Substitutions in a nanobody against a bacterial plasmid stabilization protein

The target is a bacterial plasmid stabilization protein, with this sequence: MRLVITEKAEKDLAGLDRRTSQRIRDAFDVMITNVNMVDLKKLKGTRDRWRLRVGDYRVLLQIVGDEATVYALRVKHRKEAYK

The starting nanobody, numbered sequentially along its chain, is: QVQLQESGGGLVQAGGSLTLSCAVSGLTVSSKTMGWFRQAPGKEREFVAAILSSGSNTYYTDSVKGRFTISRDNAKNTVFLQMNSLKPEDTAVYYCAAAKRSIFSKEYRPSDFAYWGQGTQVTVSS

Predicted complex (target, then binder):
Amino acid sequence: MRLVITEKAEKDLAGLDRRTSQRIRDAFDVMITNVNMVDLKKLKGTRDRWRLRVGDYRVLLQIVGDEATVYALRVKHRKEAYK
Amino acid sequence: QVQLQESGGGLVQAGGSLTLSCAVSGLTVSSKTMGWFRQAPGKEREFVAAILSSGSNTYYTDSVKGRFTISRDNAKNTVFLQMNSLKPEDTAVYYCAAAKRSIFSKEYRPSDFAYWGQGTQVTVSS
Repeated sequence: MRLVITEKAEKDLAGLDRRTSQRIRDAFDVMITNVNMVDLKKLKGTRDRWRLRVGDYRVLLQIVGDEATVYALRVKHRKEAYK
Repeated sequence: QVQLQESGGGLVQAGGSLTLSCAVSGLTVSSKTMGWFRQAPGKEREFVAAILSSGSNTYYTDSVKGRFTISRDNAKNTVFLQMNSLKPEDTAVYYCAAAKRSIFSKEYRPSDFAYWGQGTQVTVSS
């Protein structure tokens, strides 16, 4: 499994304090190693969107087809997340 | 214009240590995934180590885990590869590389990287 951080998600992460940003990046590392060890939910009403929970933050993910590539699209605080 | 310049290669006996440096201009090393690759004669360029942007996440090919350490000095805009317990099979030209964005993977490919240095020779004698 591969995870690519998009430019929008990278900018979102840069706006967080260093410890919070690193905690989210560490969760990406755990996810590519063992997807069952992270708090991941498929978003209902979407074809390929998922949500990763890391503390008070939500990471919007896209998984394209049956490829082992995941895109981190956005990182938002739980109070600002839409789904 | 992006330039990557490796240095620190040379001849070393098995069991020895070397530190490779990669001086970077035209991009900021803290904002990109940086990596080291190597190419032995007659073989394809292979992944050695990567360090991700804005974090401390590092990845290594299995044959160098525990022996090699990738790091960077953001103030000097420089990436390093500390190589310990060197073996003859580590003999290769070592290349520094920069990606356009952060990629989390257990295995990196040359196609993941957009910018490359000229390489520095490392030769490990038995």

All structures and outcomes here are computed, and none has been measured.

The first round gives the binder asparagine in place of Leu52, isoleucine in place of Ser102 and arginine in place of Lys106. Leu52, in CDR2, has no lasting contact. In CDR3, Ser102 pairs backbones with the target's Ile5, and Lys106 rests on the target's Thr33. The set is computed to be favorable and becomes the incumbent. Ile102 keeps the pairing and reaches the target's Glu10, while Arg106 extends to its Ile32. Broader packing may explain the gain, though no substitution is tested alone.

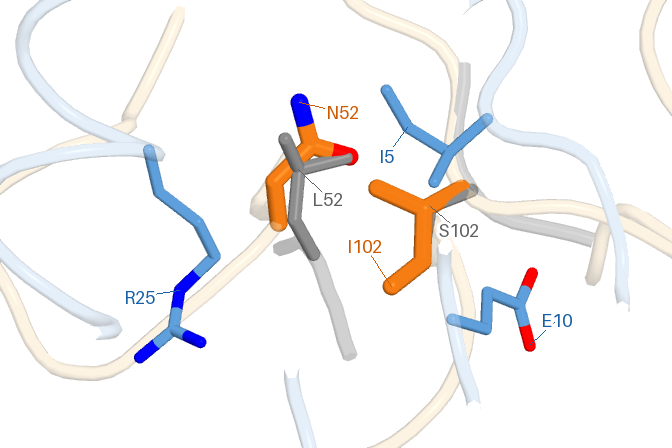
Binder Ile102 and Asn52 near the target's Ile5, Glu10 and Arg25, with old side chains gray, new ones orange and target residues blue. In every panel, a dashed line is a polar contact in that particular model; a bond that most other predictions lack is treated as absent in the text.

Next come isoleucine in place of Tyr59, tyrosine in place of Phe104 and glutamate in place of Asp112. Tyr59 hydrogen-bonds to the target's Asp29, Asp112 forms a salt bridge with its Arg2, and Phe104 nestles among its Leu3, Ile5, Arg25, Phe28, Asp29 and Ile32. This variant is predicted to bind worse. Glu112 keeps the bridge, but Ile59 loses Asp29 and Tyr104 leaves Arg25, either of which could be costly.

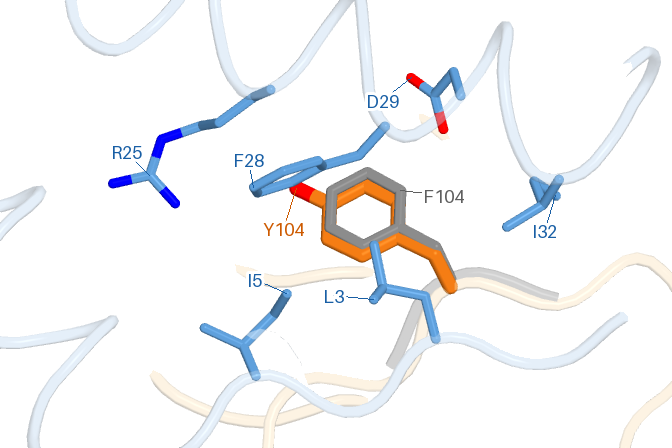
Tyrosine in place of binder Phe104, among the target's Leu3, Ile5, Arg25, Phe28, Asp29 and Ile32.

The third round puts asparagine in place of Ser54, leucine in place of Arg101 and asparagine in place of Glu107. Ser54 has no regular partner, Arg101 lies against the target's Val4 and Glu7, and Glu107 makes a backbone hydrogen bond with its Arg2. The combination is predicted to be advantageous and is carried forward. Neither asparagine holds a contact, and the binder's Ile102 lets go of Glu10. Leu101 covers Val4 and Thr6, suggesting that this target strand suits a compact nonpolar side chain.

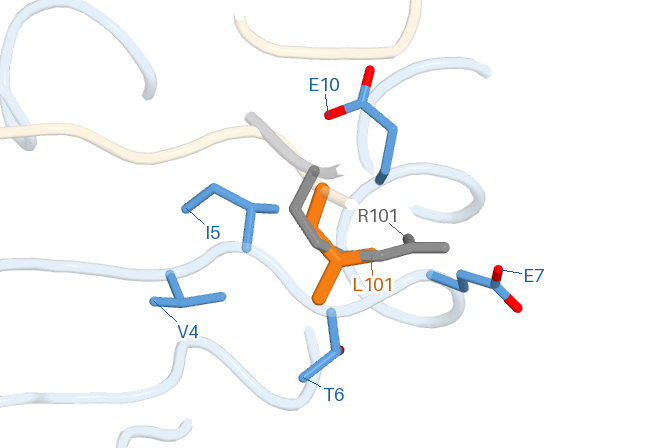
Leucine in place of binder Arg101, beside the target's Val4, Thr6 and Glu7.

Methionine in place of Ser53 arrives with serine in place of Asn54 and serine in place of Ala99. Of the old residues, only Ser53 meets the target, grazing Arg25. The result is computed to be unfavorable. Met53 leans on Arg25 and Ser54 brushes the target's Gln22, so the contacts do not explain the decline.

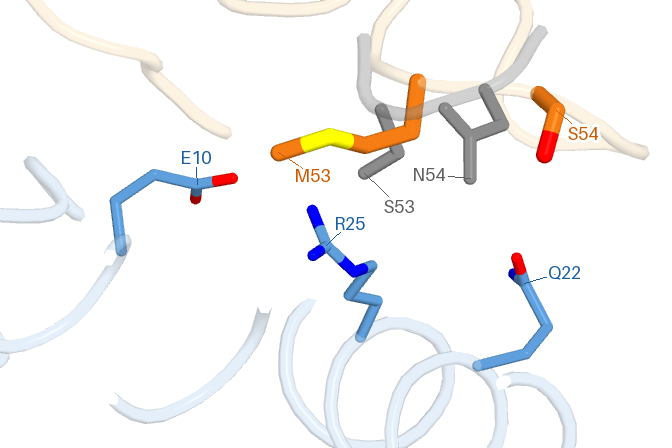
Binder Ser54 and Met53 with the target's Glu10, Gln22 and Arg25.

Serine in place of Asn54 is tried again, now with aspartate in place of Ser31 in CDR1. Neither old residue engages the target. The pair is predicted to be harmful. Asp31 finds no partner and Ser54 only skims the target's Gln22, leaving the cause unclear.

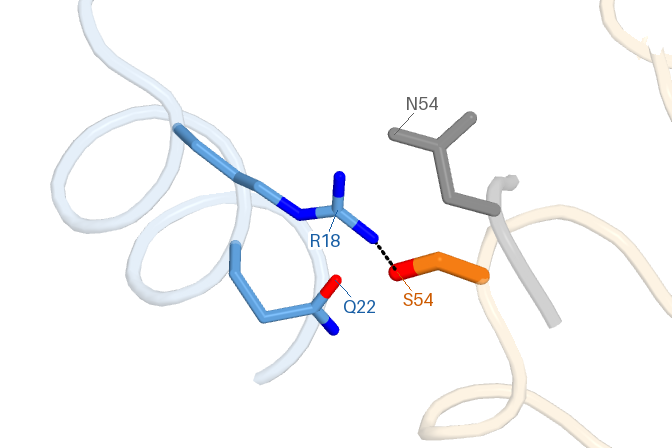
Serine in place of binder Asn54, with the target's Arg18 and Gln22.

The sixth round combines methionine in place of Ser53, aspartate in place of Asn107 and leucine in place of Asp112. Ser53 grazes the target's Arg25, Asn107 is free, and Asp112 pairs with the target's Arg2. The variant is predicted to bind far worse. Met53 again meets Arg25, and Leu112 still touches Arg2 but cannot balance its charge. The lost salt bridge is the likeliest cause.

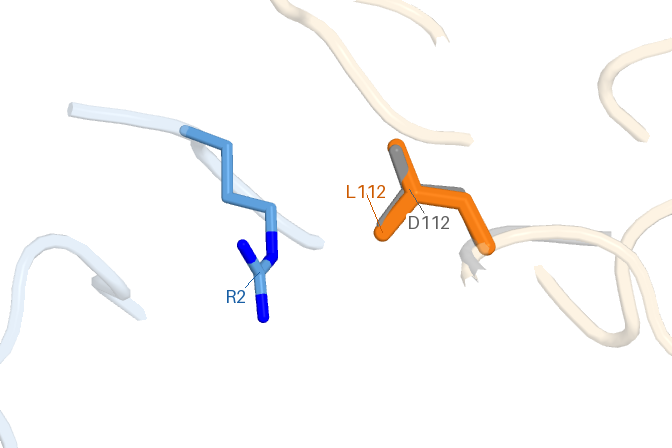
Leucine in place of binder Asp112, beside the target's Arg2.

Now the binder takes tryptophan in place of Ser53, histidine in place of Ser56 and leucine in place of Arg106. The serines lightly touch the target's Arg25 and Gln22, respectively, while Arg106 lies on its Ile32 and hydrogen-bonds to Thr33. These changes are predicted to be tolerated, with about the same result, so the incumbent stays. Trp53 spreads over the target's Ile5, Glu10, Leu13, Arg25 and Phe28, and His56 settles against Gln22. However, the binder's Phe104 loses Arg25 and Leu106 cannot bond to Thr33, so gains and losses may cancel.

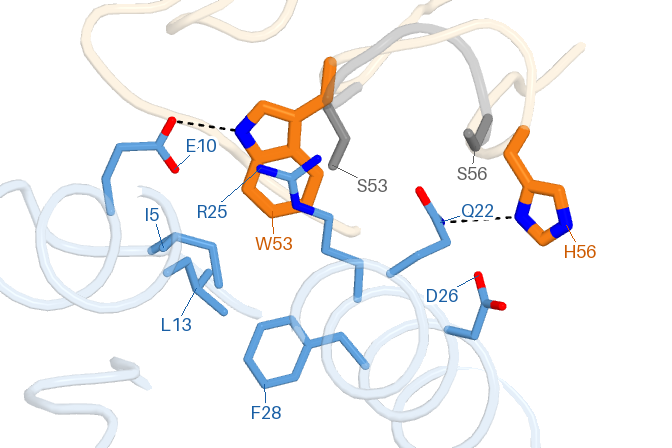
Binder Trp53 and His56 with the target's Ile5, Glu10, Leu13, Gln22, Arg25 and Phe28.

Aspartate in place of Ser53, threonine in place of Ile103 and glutamine in place of Asp112 follow. Ser53 grazes the target's Arg25, while Ile103 rests against its Arg2 and Asp112 pairs with that same arginine. The set is predicted to be severely damaging. No reliable binding arrangement emerges, so contacts cannot be read, although removing the charge at binder position 112 is again a suspect.

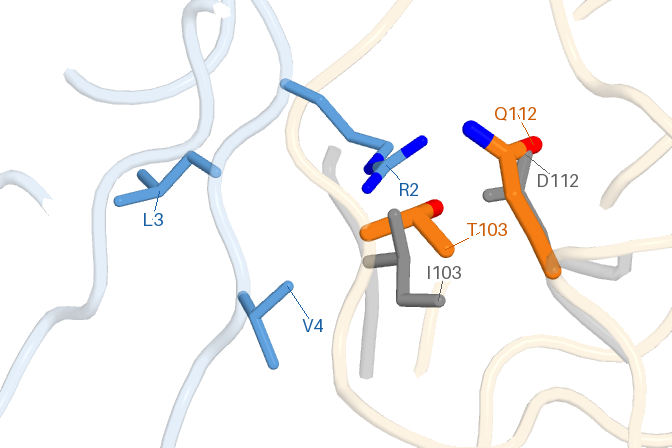
Binder Thr103 and Gln112, laid onto the incumbent's pose, near the target's Arg2, Leu3 and Val4.

The ninth round tries tryptophan in place of Lys32, phenylalanine in place of Tyr59 and threonine in place of Ile103. The binder's Lys32 currently has no partner, Tyr59 bonds to the target's Asp29, and Ile103 touches its Arg2. The outcome is computed to be strongly unfavorable, and the binder cannot be placed with confidence. Phenylalanine lacks tyrosine's hydrogen-bonding hydroxyl and threonine makes position 103 more polar, but blame cannot be assigned.

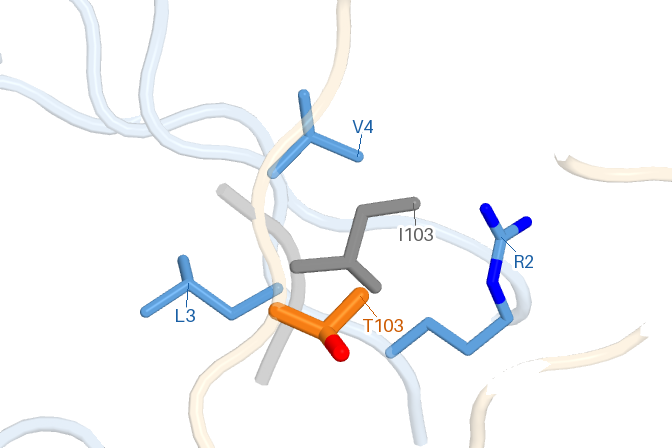
Threonine in place of binder Ile103, with the target's Arg2, Leu3 and Val4.

Neighbors in CDR3 change together, with phenylalanine in place of Ile103, leucine in place of Phe104 and asparagine in place of Ser105. Ile103 touches the target's Arg2, Phe104 sits between its strand and helix, and Ser105 skims its Met1, Arg2 and Ile32. This design is predicted to bind much worse. Its position on the target is uncertain. Leucine may be too small and differently shaped to replace the ring, though its neighbors could also contribute.

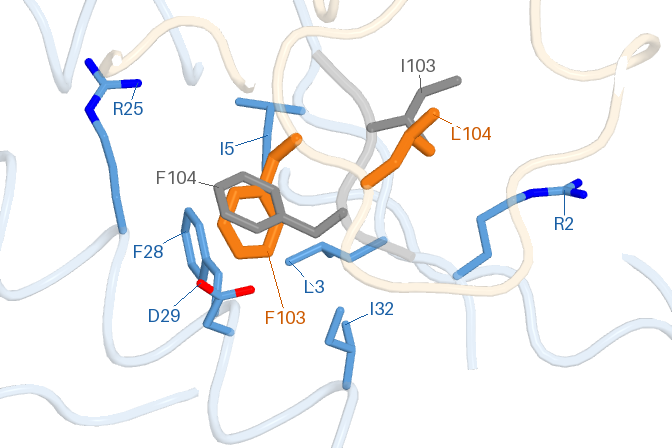
Binder Leu104 and Phe103, laid onto the incumbent's pose, with the target's Arg2, Leu3, Ile5, Phe28 and Ile32.

The next substitutions are proline in place of Ser56, valine in place of Asn57 and glutamine in place of Arg106. On the target, Ser56 brushes Gln22, Asn57 hydrogen-bonds to Gln22, Asp26 and Asp29, and Arg106 holds Ile32 and Thr33. The changes are predicted to be harmful. Pro56 makes no contact, Val57 merely approaches Asp29, and Gln106 keeps only Ile32. Losing hydrogen bonds along this polar helix face probably hurts.

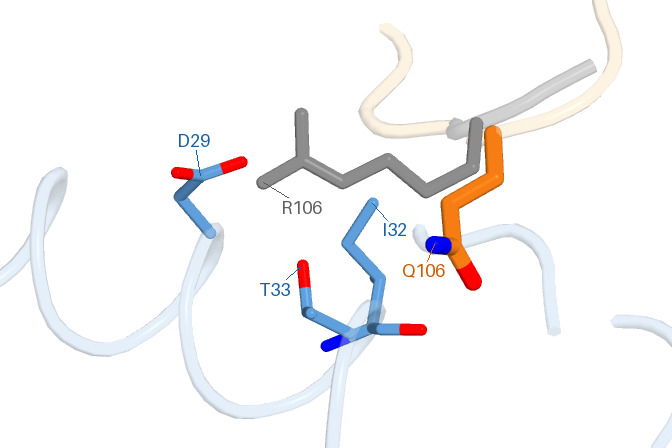
Glutamine in place of binder Arg106, near the target's Asp29, Ile32 and Thr33.

The twelfth round pairs serine in place of Asn54, which has no lasting contact, with glycine in place of Ser56, which brushes the target's Gln22. The pair is predicted to be helpful and becomes the incumbent. Gly56 has no partner, but Ser54 now hydrogen-bonds to the target's Glu10 and Arg25. The same serine lacks these bonds in earlier rounds, so glycine's backbone freedom may let CDR2 settle differently.

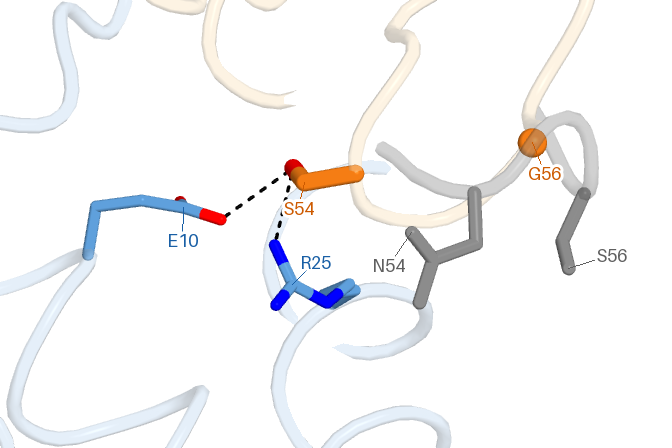
Binder Ser54 and Gly56 near the target's Glu10 and Arg25, with the old binder laid onto the new pose.

Then come glycine in place of Tyr59, histidine in place of Leu101 and threonine in place of Ile102. Their partners on the target are Asp29 for the tyrosine, Val4 and Thr6 for the leucine, and Ile5 for the isoleucine. The set is computed to be highly unfavorable. Thr102 preserves the backbone pairing, but Gly59 loses Asp29, His101 loses Thr6, and the binder's Ser54 releases Glu10. Weakening both loops at once may explain the large drop.

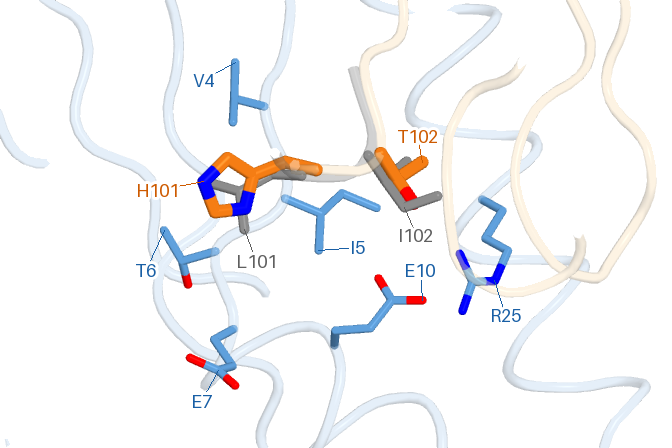
Binder Thr102 and His101 along the target's Val4, Ile5, Thr6 and Glu7.

Histidine in place of Arg106 is joined by tryptophan in place of Arg109. Arg106 covers the target's Ile32 and Thr33, and Arg109 sits near the like charge of its Arg2. The variant is predicted to bind worse. His106 keeps both contacts and bonds to Thr33, while Trp109 removes the charge clash, so local contacts offer little explanation. Farther away, the binder's Ser54 loses its bond to Glu10.

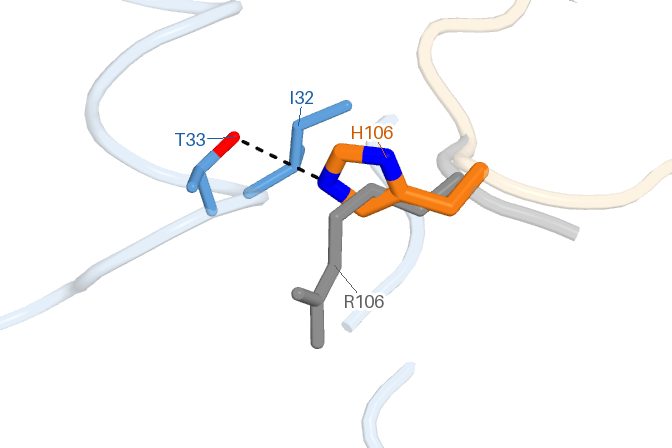
Histidine in place of binder Arg106, beside the target's Ile32 and Thr33.

The fifteenth round introduces tyrosine in place of Asn57, which bonds to the target's Gln22 and Asp29, and glutamate in place of Leu101, which covers its Val4 and Thr6. Together they are predicted to be damaging. Tyr57 bonds to Gln22 and Asp26 and lies along the helix, but Glu101 loses Thr6, and the binder's Ser54, Tyr59 and Phe104 each give up a contact. The larger ring may gain its contacts at their expense.

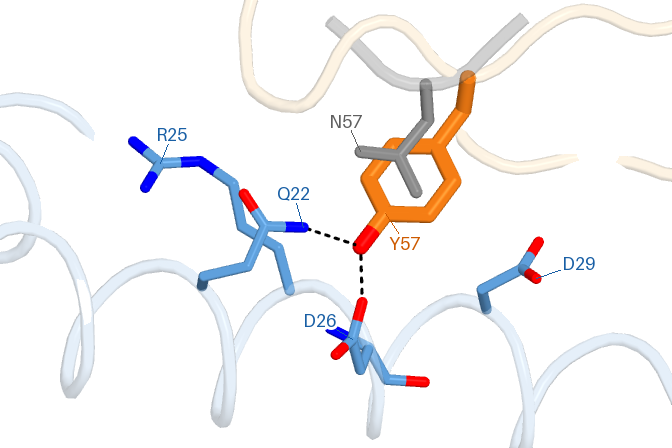
Tyrosine in place of binder Asn57, with the target's Gln22, Arg25, Asp26 and Asp29.

CDR3 next receives alanine in place of Ile102, valine in place of Ile103 and tyrosine in place of Phe104. Ile102 pairs with the target's Ile5, Ile103 skims its Arg2, Leu3 and Val4, and Phe104 pairs with Leu3 while reaching the helix. The result is computed to be unfavorable. Both backbone pairings survive, but Tyr104 loses the target's Arg25 and Asp29. As in its earlier appearance, the added hydroxyl may fit this largely nonpolar site poorly.

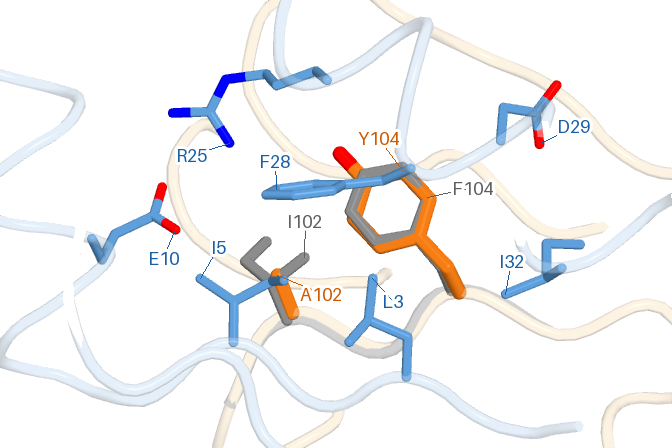
Binder Tyr104 and Ala102 among the target's Leu3, Ile5, Arg25, Phe28, Asp29 and Ile32.

Another round puts tyrosine in place of both Leu101, which covers the target's Val4 and Thr6, and Arg106, which covers its Ile32 and Thr33. This is predicted to be very harmful. Tyr106 retains its partners, but Tyr101 loses Thr6, and the binder's Ser54 releases both Glu10 and Arg25. The bulky rings may shift the binder enough to disturb CDR2.

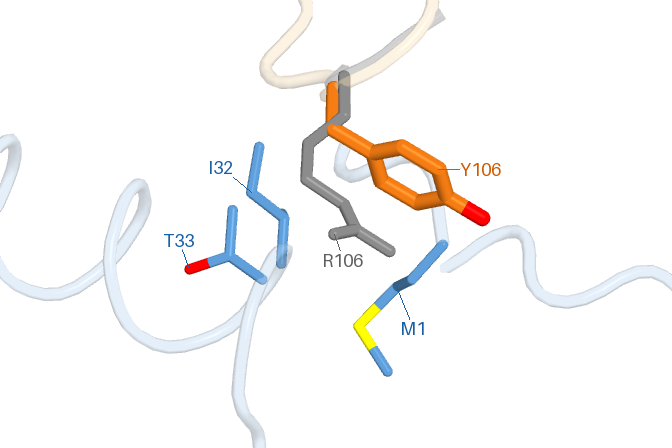
Tyrosine in place of binder Arg106, near the target's Met1, Ile32 and Thr33.

In CDR2, aspartate in place of Ser54 comes with glutamine in place of Asn57 and isoleucine in place of Tyr59. Ser54 bonds to the target's Glu10 and Arg25, Asn57 to its Gln22 and Asp29, and Tyr59 to Asp29. The design is predicted to bind far worse. Of those bonds, only the one from position 57 to Asp29 remains. The loop's polar network is largely gone, and Glu10 may also repel Asp54.

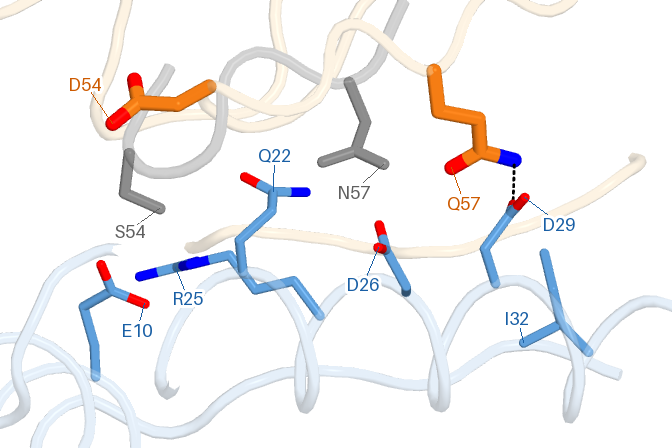
Binder Gln57 and Asp54 with the target's Glu10, Gln22, Arg25 and Asp29.

The nineteenth round uses leucine in place of Ser54, histidine in place of Leu101 and histidine in place of Asp112. On the target, the old residues hold Glu10 and Arg25, Val4 and Thr6, and Arg2, respectively. The combination is computed to be strongly unfavorable. Leu54 only grazes the target's Arg18, His101 loses Thr6, and His112 touches Arg2 without a salt bridge. A new bridge from the binder's Lys32 to Glu10 apparently cannot compensate.

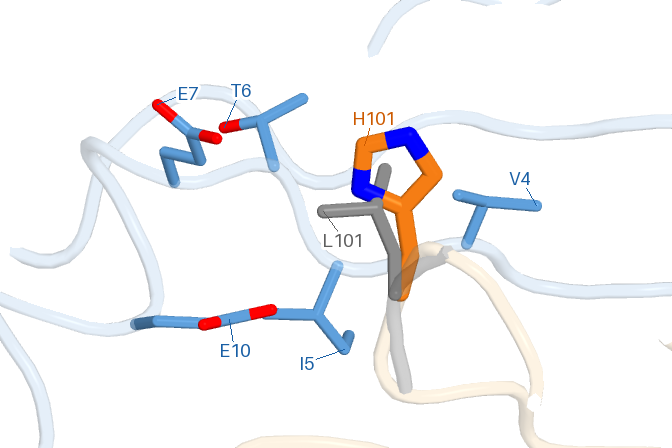
Histidine in place of binder Leu101, beside the target's Val4, Thr6 and Glu7.

The best design is the incumbent from the twelfth round, predicted to bind far better than the start and with a confidently modelled interface. It carries Asn52, Gly56, Leu101, Ile102, Arg106 and Asn107, with Ser54 restored: QVQLQESGGGLVQAGGSLTLSCAVSGLTVSSKTMGWFRQAPGKEREFVAAINSSGGNTYYTDSVKGRFTISRDNAKNTVFLQMNSLKPEDTAVYYCAAAKLIIFSRNYRPSDFAYWGQGTQVTVSS

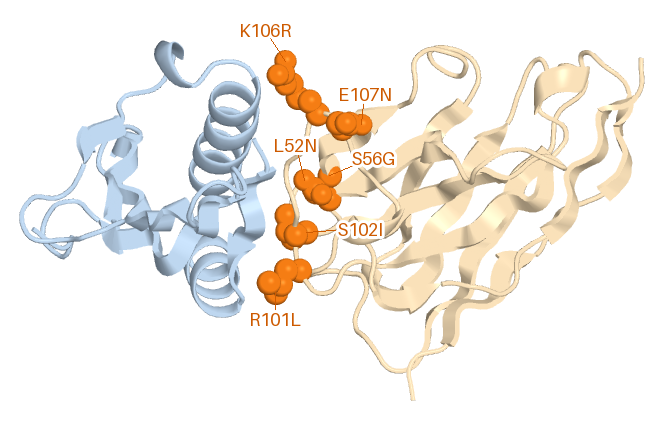
The whole final complex, with the target pale blue, the binder pale orange and side chains that differ from the start as orange spheres.

The predictions favor a CDR3 that pairs its backbone with the target's Leu3 and Ile5 and presents nonpolar side chains: Leu101 over Val4 and Thr6, Ile102 against Ile5, and Phe104 between strand and helix. They also favor Arg106 across the target's Ile32 and Thr33, though leucine is tolerated in one combination, and a negative charge at binder position 112 facing Arg2.

In CDR2, they favor hydrogen-bonding side chains: Ser54, accompanied by Gly56, for the target's Glu10 and Arg25, Asn57 for its Gln22 and Asp29, and Tyr59 for Asp29. They disfavor neutralizing binder position 112, replacing Tyr59 or Phe104, and putting charged or aromatic residues at position 101. Because substitutions always come in groups, each preference is an inference, and extra contacts alone do not ensure better predicted binding.